Biochemist: The target is a DUF1643 domain-containing protein from Croceicoccus.

Target sequence: MNAALAIERIARWATAAKLDFRHDRAGGHGAVFSRCGRYRYLLWRDAGPGCELLGIAMLNPSKADHLHNDPTIARCHSRALEEGASLLVWNLFALRETDPLKLKKRRGPVGGRNDEATRLALEIAPRTIAAWGVHGAHRGRADQVARLAQESGYALMCLGVTKEGHPRHPLYLKKGTPMQGWPLQPISEPPSDTSTVPVALAAMSESR

Starting minibinder: MSNFDEFSREHLEHLLKILKRAQKALDEGERAEDIEFESIEGKTMGLEDEMTEEEVPELIKEVESLLNQ

In silico complex, binder last:
Amino acid sequence: MNAALAIERIARWATAAKLDFRHDRAGGHGAVFSRCGRYRYLLWRDAGPGCELLGIAMLNPSKADHLHNDPTIARCHSRALEEGASLLVWNLFALRETDPLKLKKRRGPVGGRNDEATRLALEIAPRTIAAWGVHGAHRGRADQVARLAQESGYALMCLGVTKEGHPRHPLYLKKGTPMQGWPLQPISEPPSDTSTVPVALAAMSESR
Amino acid sequence: MSNFDEFSREHLEHLLKILKRAQKALDEGERAEDIEFESIEGKTMGLEDEMTEEEVPELIKEVESLLNQ
Repeated sequence: MNAALAIERIARWATAAKLDFRHDRAGGHGAVFSRCGRYRYLLWRDAGPGCELLGIAMLNPSKADHLHNDPTIARCHSRALEEGASLLVWNLFALRETDPLKLKKRRGPVGGRNDEATRLALEIAPRTIAAWGVHGAHRGRADQVARLAQESGYALMCLGVTKEGHPRHPLYLKKGTPMQGWPLQPISEPPSDTSTVPVALAAMSESR
Repeated sequence: MSNFDEFSREHLEHLLKILKRAQKALDEGERAEDIEFESIEGKTMGLEDEMTEEEVPELIKEVESLLNQ
């Protein structure tokens, strides 16, 4: 899906969900916030008809908005350009907070519309990089999001993992680091229902 | 081409400070998963979220090289 059509879908969703859809003058840069401004659900850069979106999913928003990058968003934007893509950012927790330790103490850090935002982001971006780090395990959120992607038939990628298998954050990662499937571990045999087979299981299965 | 050639001098100096503190902590026997730092954005981050412990000395050399240009 080209990024301009993807942003039209974001705008329709934001209207239906009674969220605050903000954008720059040309519409290529933007973000969706809660009406109170405490939650940022989606952020995009260079969304035009000539590109597809590259998704990057991190822990939670910091200071970036529809007009202003922080250093992390600037780095994500640079990575999207390396891939020939427009940028789409979403988060495990939509609550705007600079400190992950403070995030752990806050009520309702996910945000009431963040599962909807996550499903939409996975649908409109053909590739999504998981990049939320060790704190993504808070409240089991990383596992919840991985299951949501799996149930929807979407694979996640990463740019590397910690020793415990958490997908690494992009701010200081080496340029040109290759994408790989995430999670790296084989998944348990799927249930006997009609659910789709997880992509990570297919990517990780191998004989000795 | 350098990994951080687009970073401002202020950001490179901040990163070098983080890297040297991390290397000292590793040399003193702290585990990489226990090391955290404050990014230039003021966000607390884990060392392993951004790099391996083996990369720390390589990154110090790279950042020092950029600061000496």

Structural biologist: All structures and outcomes here are computed predictions, not measurements.

Biochemist: What happens to binding when the binder carries Asn3 to Lys?

Structural biologist: Predicted binding deteriorates, so the start remains the baseline. In the binder's opening loop, Asn3 hydrogen-bonds with the target's Arg75 and the backbone of its Lys175. Lysine still rests against target Lys174 but loses both bonds, which probably explains the decline.

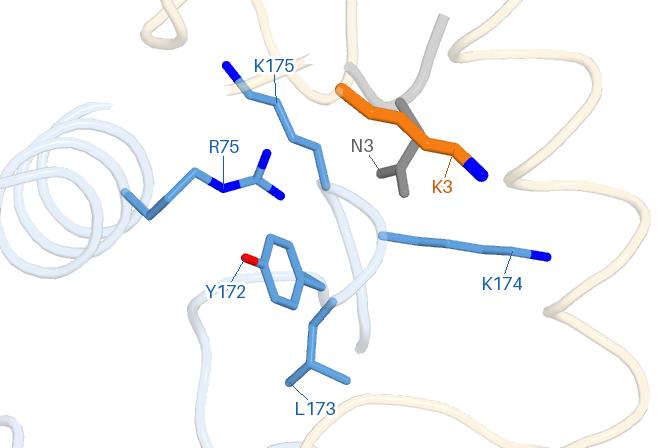
Asn3 to Lys, with the old side chain gray, the new one orange, and target residues including Arg75, Lys174 and Lys175 blue. Here and below, any dashes link polar atoms that lie close in one sampled model; a bond that most other predictions lack is treated as absent in the text.

Biochemist: Does Ile18 to Thr, in the first helix, compromise recognition?

Structural biologist: No, predicted recognition improves, and this becomes the baseline. Ile18 only grazes target Tyr172, and threonine makes no lasting contact. Elsewhere, binder Ile40 gains a backbone hydrogen bond to Tyr172 while binder His11 loses its hold on that residue. The contacts don't clearly explain the gain.

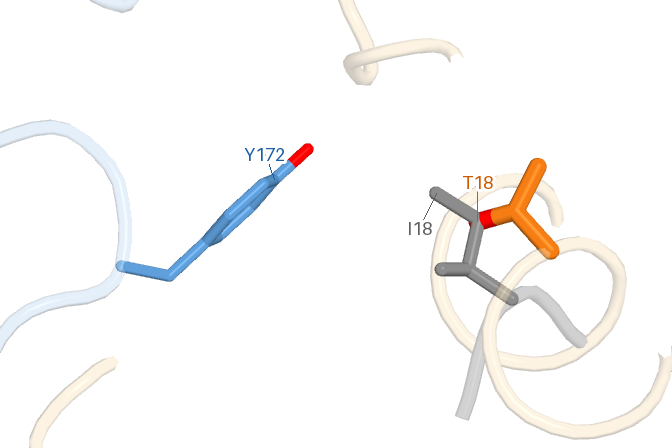
Ile18 to Thr beside target Tyr172.

Biochemist: Is His11 to Arg, in the same helix, harmful or helpful?

Structural biologist: Very harmful in the model, so histidine stays. Arginine sits more snugly against target Pro71, but binder Asn3 and Glu6 lose their hydrogen bond and salt bridge to target Arg75. A long, positive side chain may disturb that network.

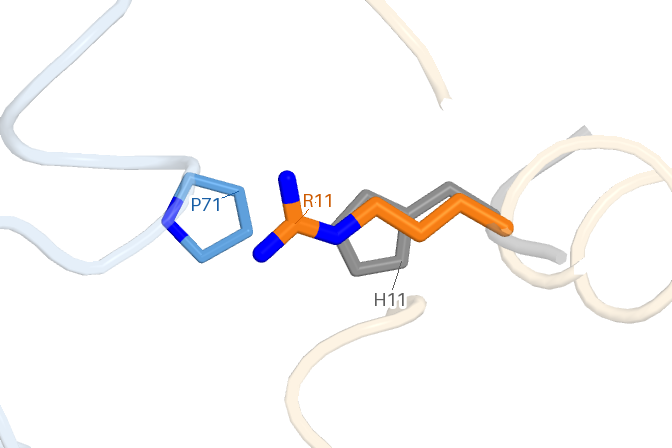
His11 to Arg beside target Pro71.

Biochemist: Evaluate Phe37 to Ile with Glu41 to Pro: better binder, worse, or equivalent?

Structural biologist: About equivalent by prediction, and neither is kept. The binder's first strand loses Phe37's contact with target Tyr172, and the following loop loses Glu41's contacts with target Asp70, Pro71 and Thr72. New hydrogen bonds from binder His11 and Ser39 to Tyr172 may compensate, as may removing a negative charge near Asp70.

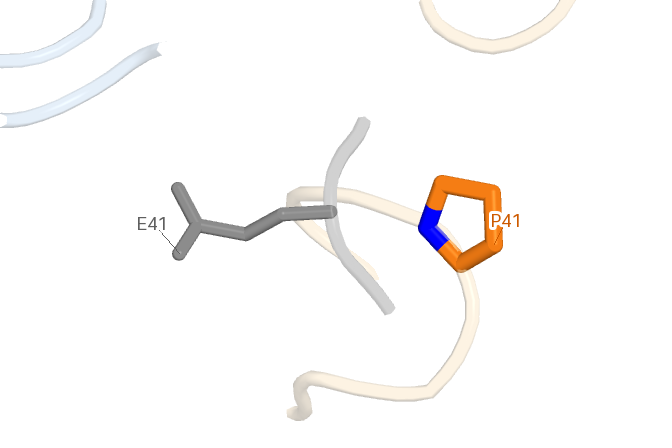
Glu41 to Pro, with the old binder laid onto the new pose and no target residue close enough to draw.

Biochemist: What is your verdict on Asn3 to Gln with Phe4 to Met: a help, a hindrance, or neither?

Structural biologist: A predicted hindrance, so the baseline stands. Glutamine touches target Arg75 and Lys175 but lacks asparagine's hydrogen bonds to Arg75 and the target backbone at Tyr172, Leu173 and Lys175. Methionine gives up Phe4's packing against Tyr172, and binder Glu6 loses its Arg75 salt bridge. Either edit could be responsible.

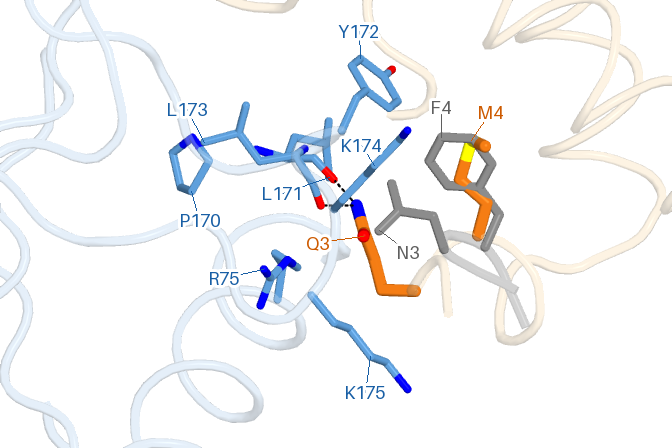
Asn3 to Gln and Phe4 to Met, with target Arg75 and Pro170 through Lys175.

Biochemist: In the model, does Glu48 to Ser tighten or loosen the complex?

Structural biologist: It loosens the modelled complex and is dropped. This loop glutamate lies against target Thr162 and forms a salt bridge with target Lys163, whereas serine merely brushes Thr162. Binder Met45 and Asp49 also lose contacts, so the cost may reflect weaker anchoring of that whole stretch.

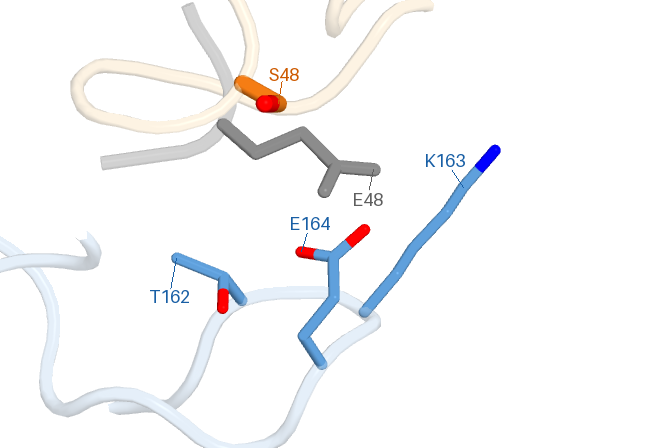
Glu48 to Ser near target Thr162, Lys163 and Glu164.

Biochemist: What happens to binding with Glu48 to Asp and Glu50 to Trp together?

Structural biologist: Binding is predicted to improve, and both enter the baseline. Asp48 trades the salt bridge with target Lys163 for one with target Arg168, and adds hydrogen bonds to Lys163's backbone and from its own backbone to Arg168. Trp50 gives up a hydrogen bond to target His169 but spreads its large ring across target His169, Leu171 and Tyr172. Neither edit can take sole credit.

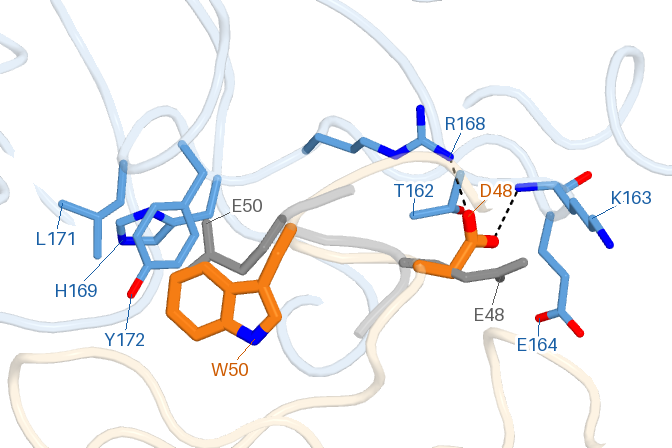
Glu48 to Asp and Glu50 to Trp, with target residues including Lys163, Arg168, His169, Leu171 and Tyr172.

Biochemist: Does Phe7 to Gln, in the opening loop, compromise recognition?

Structural biologist: Yes, severely in the prediction, so phenylalanine stays. Its ring nestles against target Arg75, Leu171 and Tyr172. The variant cannot be placed reliably on the target, so its contacts are unknown, but a polar amide presumably cannot replace that hydrophobic packing.

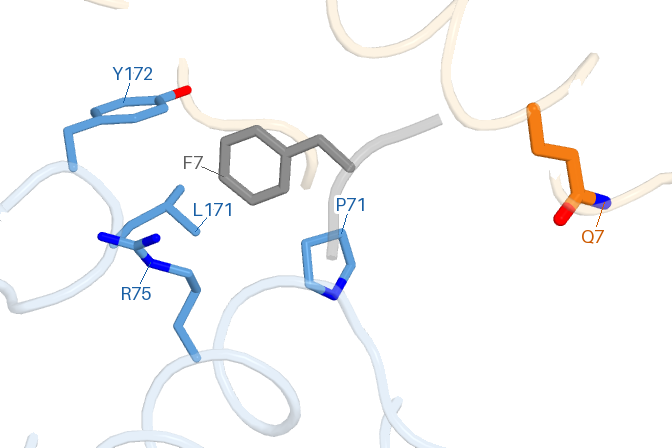
Phe7 to Gln laid onto the earlier design's pose, with target Pro71, Arg75, Leu171 and Tyr172.

Biochemist: Is Thr52 to Pro, just before the second helix, harmful or helpful?

Structural biologist: Helpful in the model, and it joins the baseline. Threonine hardly reaches target Arg168, while proline packs against it and may also stiffen the loop. Binder His11 regains its hold on target Tyr172, and binder Glu55 now meets target Lys174.

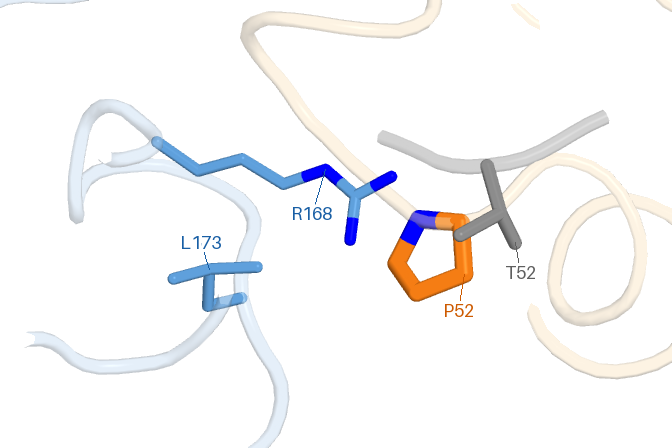
Thr52 to Pro with target Arg168 and Leu173.

Biochemist: Take Leu15 to Glu with Glu58 to Leu, one in each helix: better, worse, or equivalent?

Structural biologist: A far worse predicted binder, so both are discarded. Glu15 keeps leucine's contact with target Tyr172 and adds a hydrogen bond, but puts charge into a largely hydrophobic cluster. Leu58 loses the salt bridge to target Lys174, and the opening loop's polar links to target Arg75 break too. The blame cannot be divided between the edits.

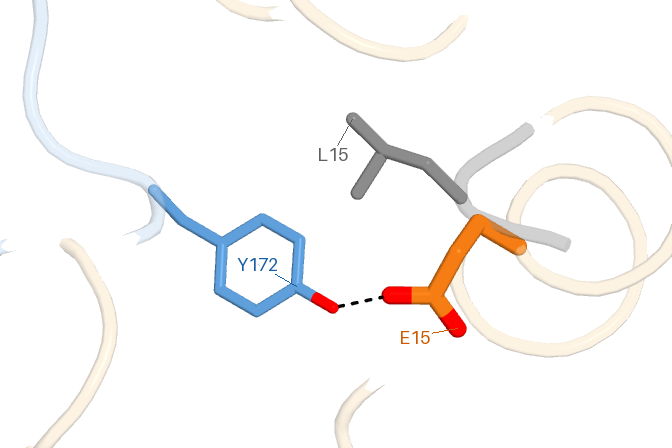
Leu15 to Glu beside target Tyr172.

Biochemist: Your verdict on Glu41 to Asp with Glu53 to Arg: a help or a hindrance?

Structural biologist: Neither, really, by prediction, and the baseline holds. The shorter Asp41 loses its packing and its hydrogen bonds to target Thr72 while staying near the like-charged target Asp70. Arg53, in the second helix, forfeits a salt bridge to target Lys163. Those contacts appear dispensable here.

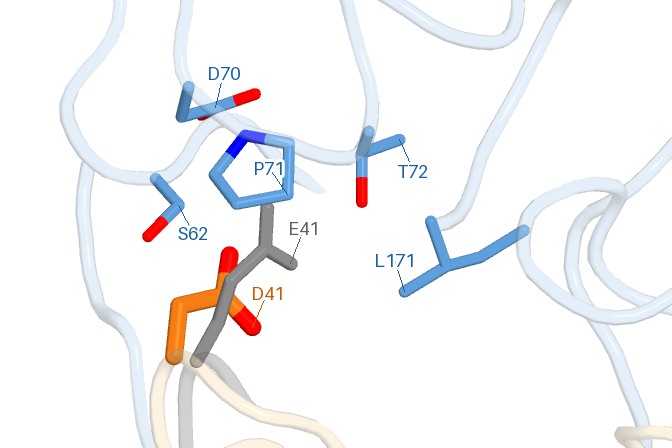
Glu41 to Asp, with target residues including Asp70, Pro71 and Thr72.

Biochemist: Does Asp48 to Ser tighten or loosen the complex?

Structural biologist: Neither; the modelled complex is about as tight, and Asp48 stays. Serine loses the salt bridge to target Arg168 and the hydrogen bond to target Lys163. It keeps the backbone bond to Arg168 and the packing against target Thr162, which may be why it is tolerated here, unlike in the earlier serine variant.

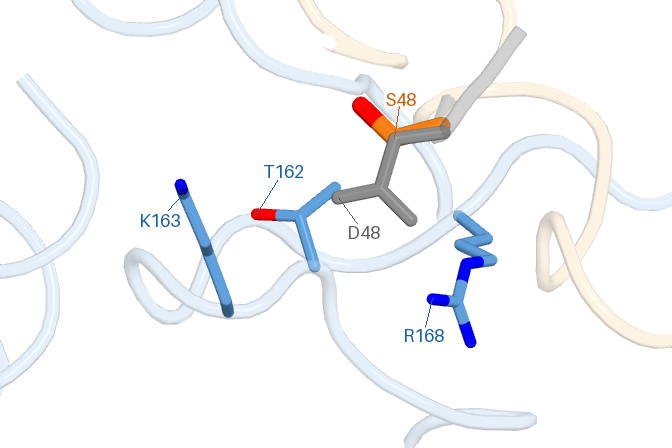
Asp48 to Ser with target Thr162, Lys163 and Arg168.

Biochemist: What happens when the binder carries Asn3 to Leu and Pro52 to Ser?

Structural biologist: Binding is expected to deteriorate, so neither is carried forward. Leucine loses Asn3's hydrogen bonds with target Arg75 and Lys175, and serine only skims target Arg168. Both losses echo earlier variants, and either could matter.

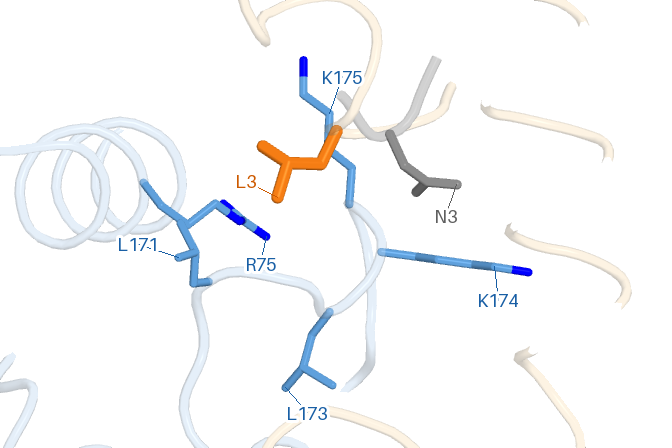
Asn3 to Leu, with target residues including Arg75, Leu173 and Lys175.

Biochemist: Does Glu41 to Asp alone compromise recognition?

Structural biologist: No, predicted recognition is essentially unaffected, and the baseline is unchanged. Aspartate again lets go of target Pro71 and Thr72 and remains near target Asp70, suggesting that glutamate's contacts bring little net benefit.

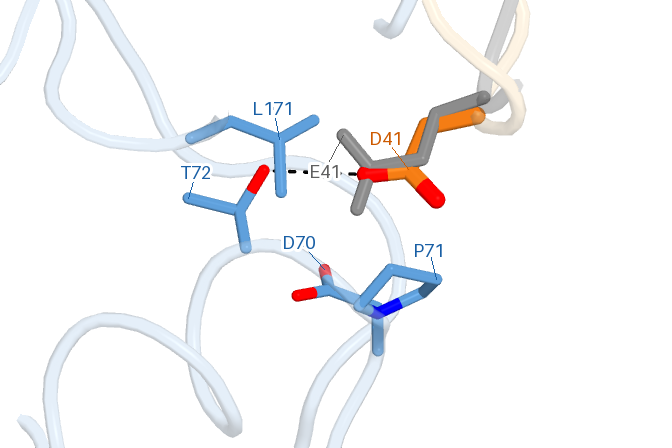
Glu41 to Asp with target Asp70, Pro71, Thr72 and Leu171.

Biochemist: Is combining Glu41 to Asp with Asp48 to Ser harmful or helpful?

Structural biologist: Roughly neutral in the model, and the pair is not kept. This time Asp41 retains contact with target Pro71 and a hydrogen bond to target Thr72. Ser48 again lacks the salt bridge but preserves the backbone bond to target Arg168.

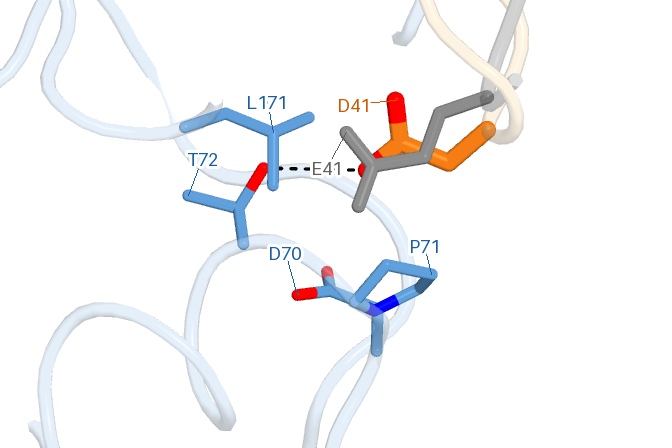
Glu41 to Asp in the paired variant, with target Asp70, Pro71, Thr72 and Leu171.

Biochemist: Which design comes out best overall?

Structural biologist: The one carrying Ile18 to Thr, Glu48 to Asp, Glu50 to Trp and Thr52 to Pro. It is predicted to bind far better than the start, with a confidently modelled interface.

Final sequence: MSNFDEFSREHLEHLLKTLKRAQKALDEGERAEDIEFESIEGKTMGLDDWMPEEEVPELIKEVESLLNQ

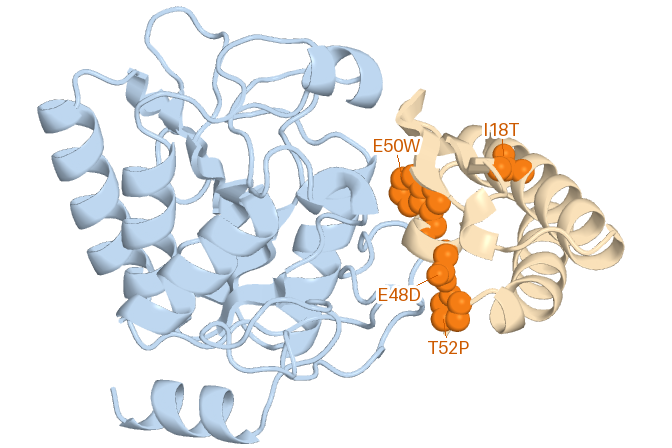
The whole final complex, with the target pale blue, the binder pale orange and side chains that differ from the start as orange spheres.

Biochemist: So what does this target want from a binder?

Structural biologist: The predictions favor aromatic and hydrophobic side chains around target Leu171 and Tyr172. The binder's Phe7 is the clearest case, while Trp50 and Leu15 have support only from paired edits. At target Arg75, Lys174 and Lys175, they favor the binder's hydrogen-bonding Asn3, accompanied by the acidic Asp5, Glu6 and Glu58. Near target Arg168, they favor proline at binder position 52 and a backbone anchor at 48, where aspartate or serine serves in the final setting. Threonine beats isoleucine at binder position 18, and position 41 is permissive.

On the binder, the predictions argue against replacing Asn3, putting glutamine at 7 or arginine at 11, or pairing a charge at 15 with loss of the acid at 58. Several of the poorer variants break the opening loop's bonds to target Arg75, so that network looks worth protecting.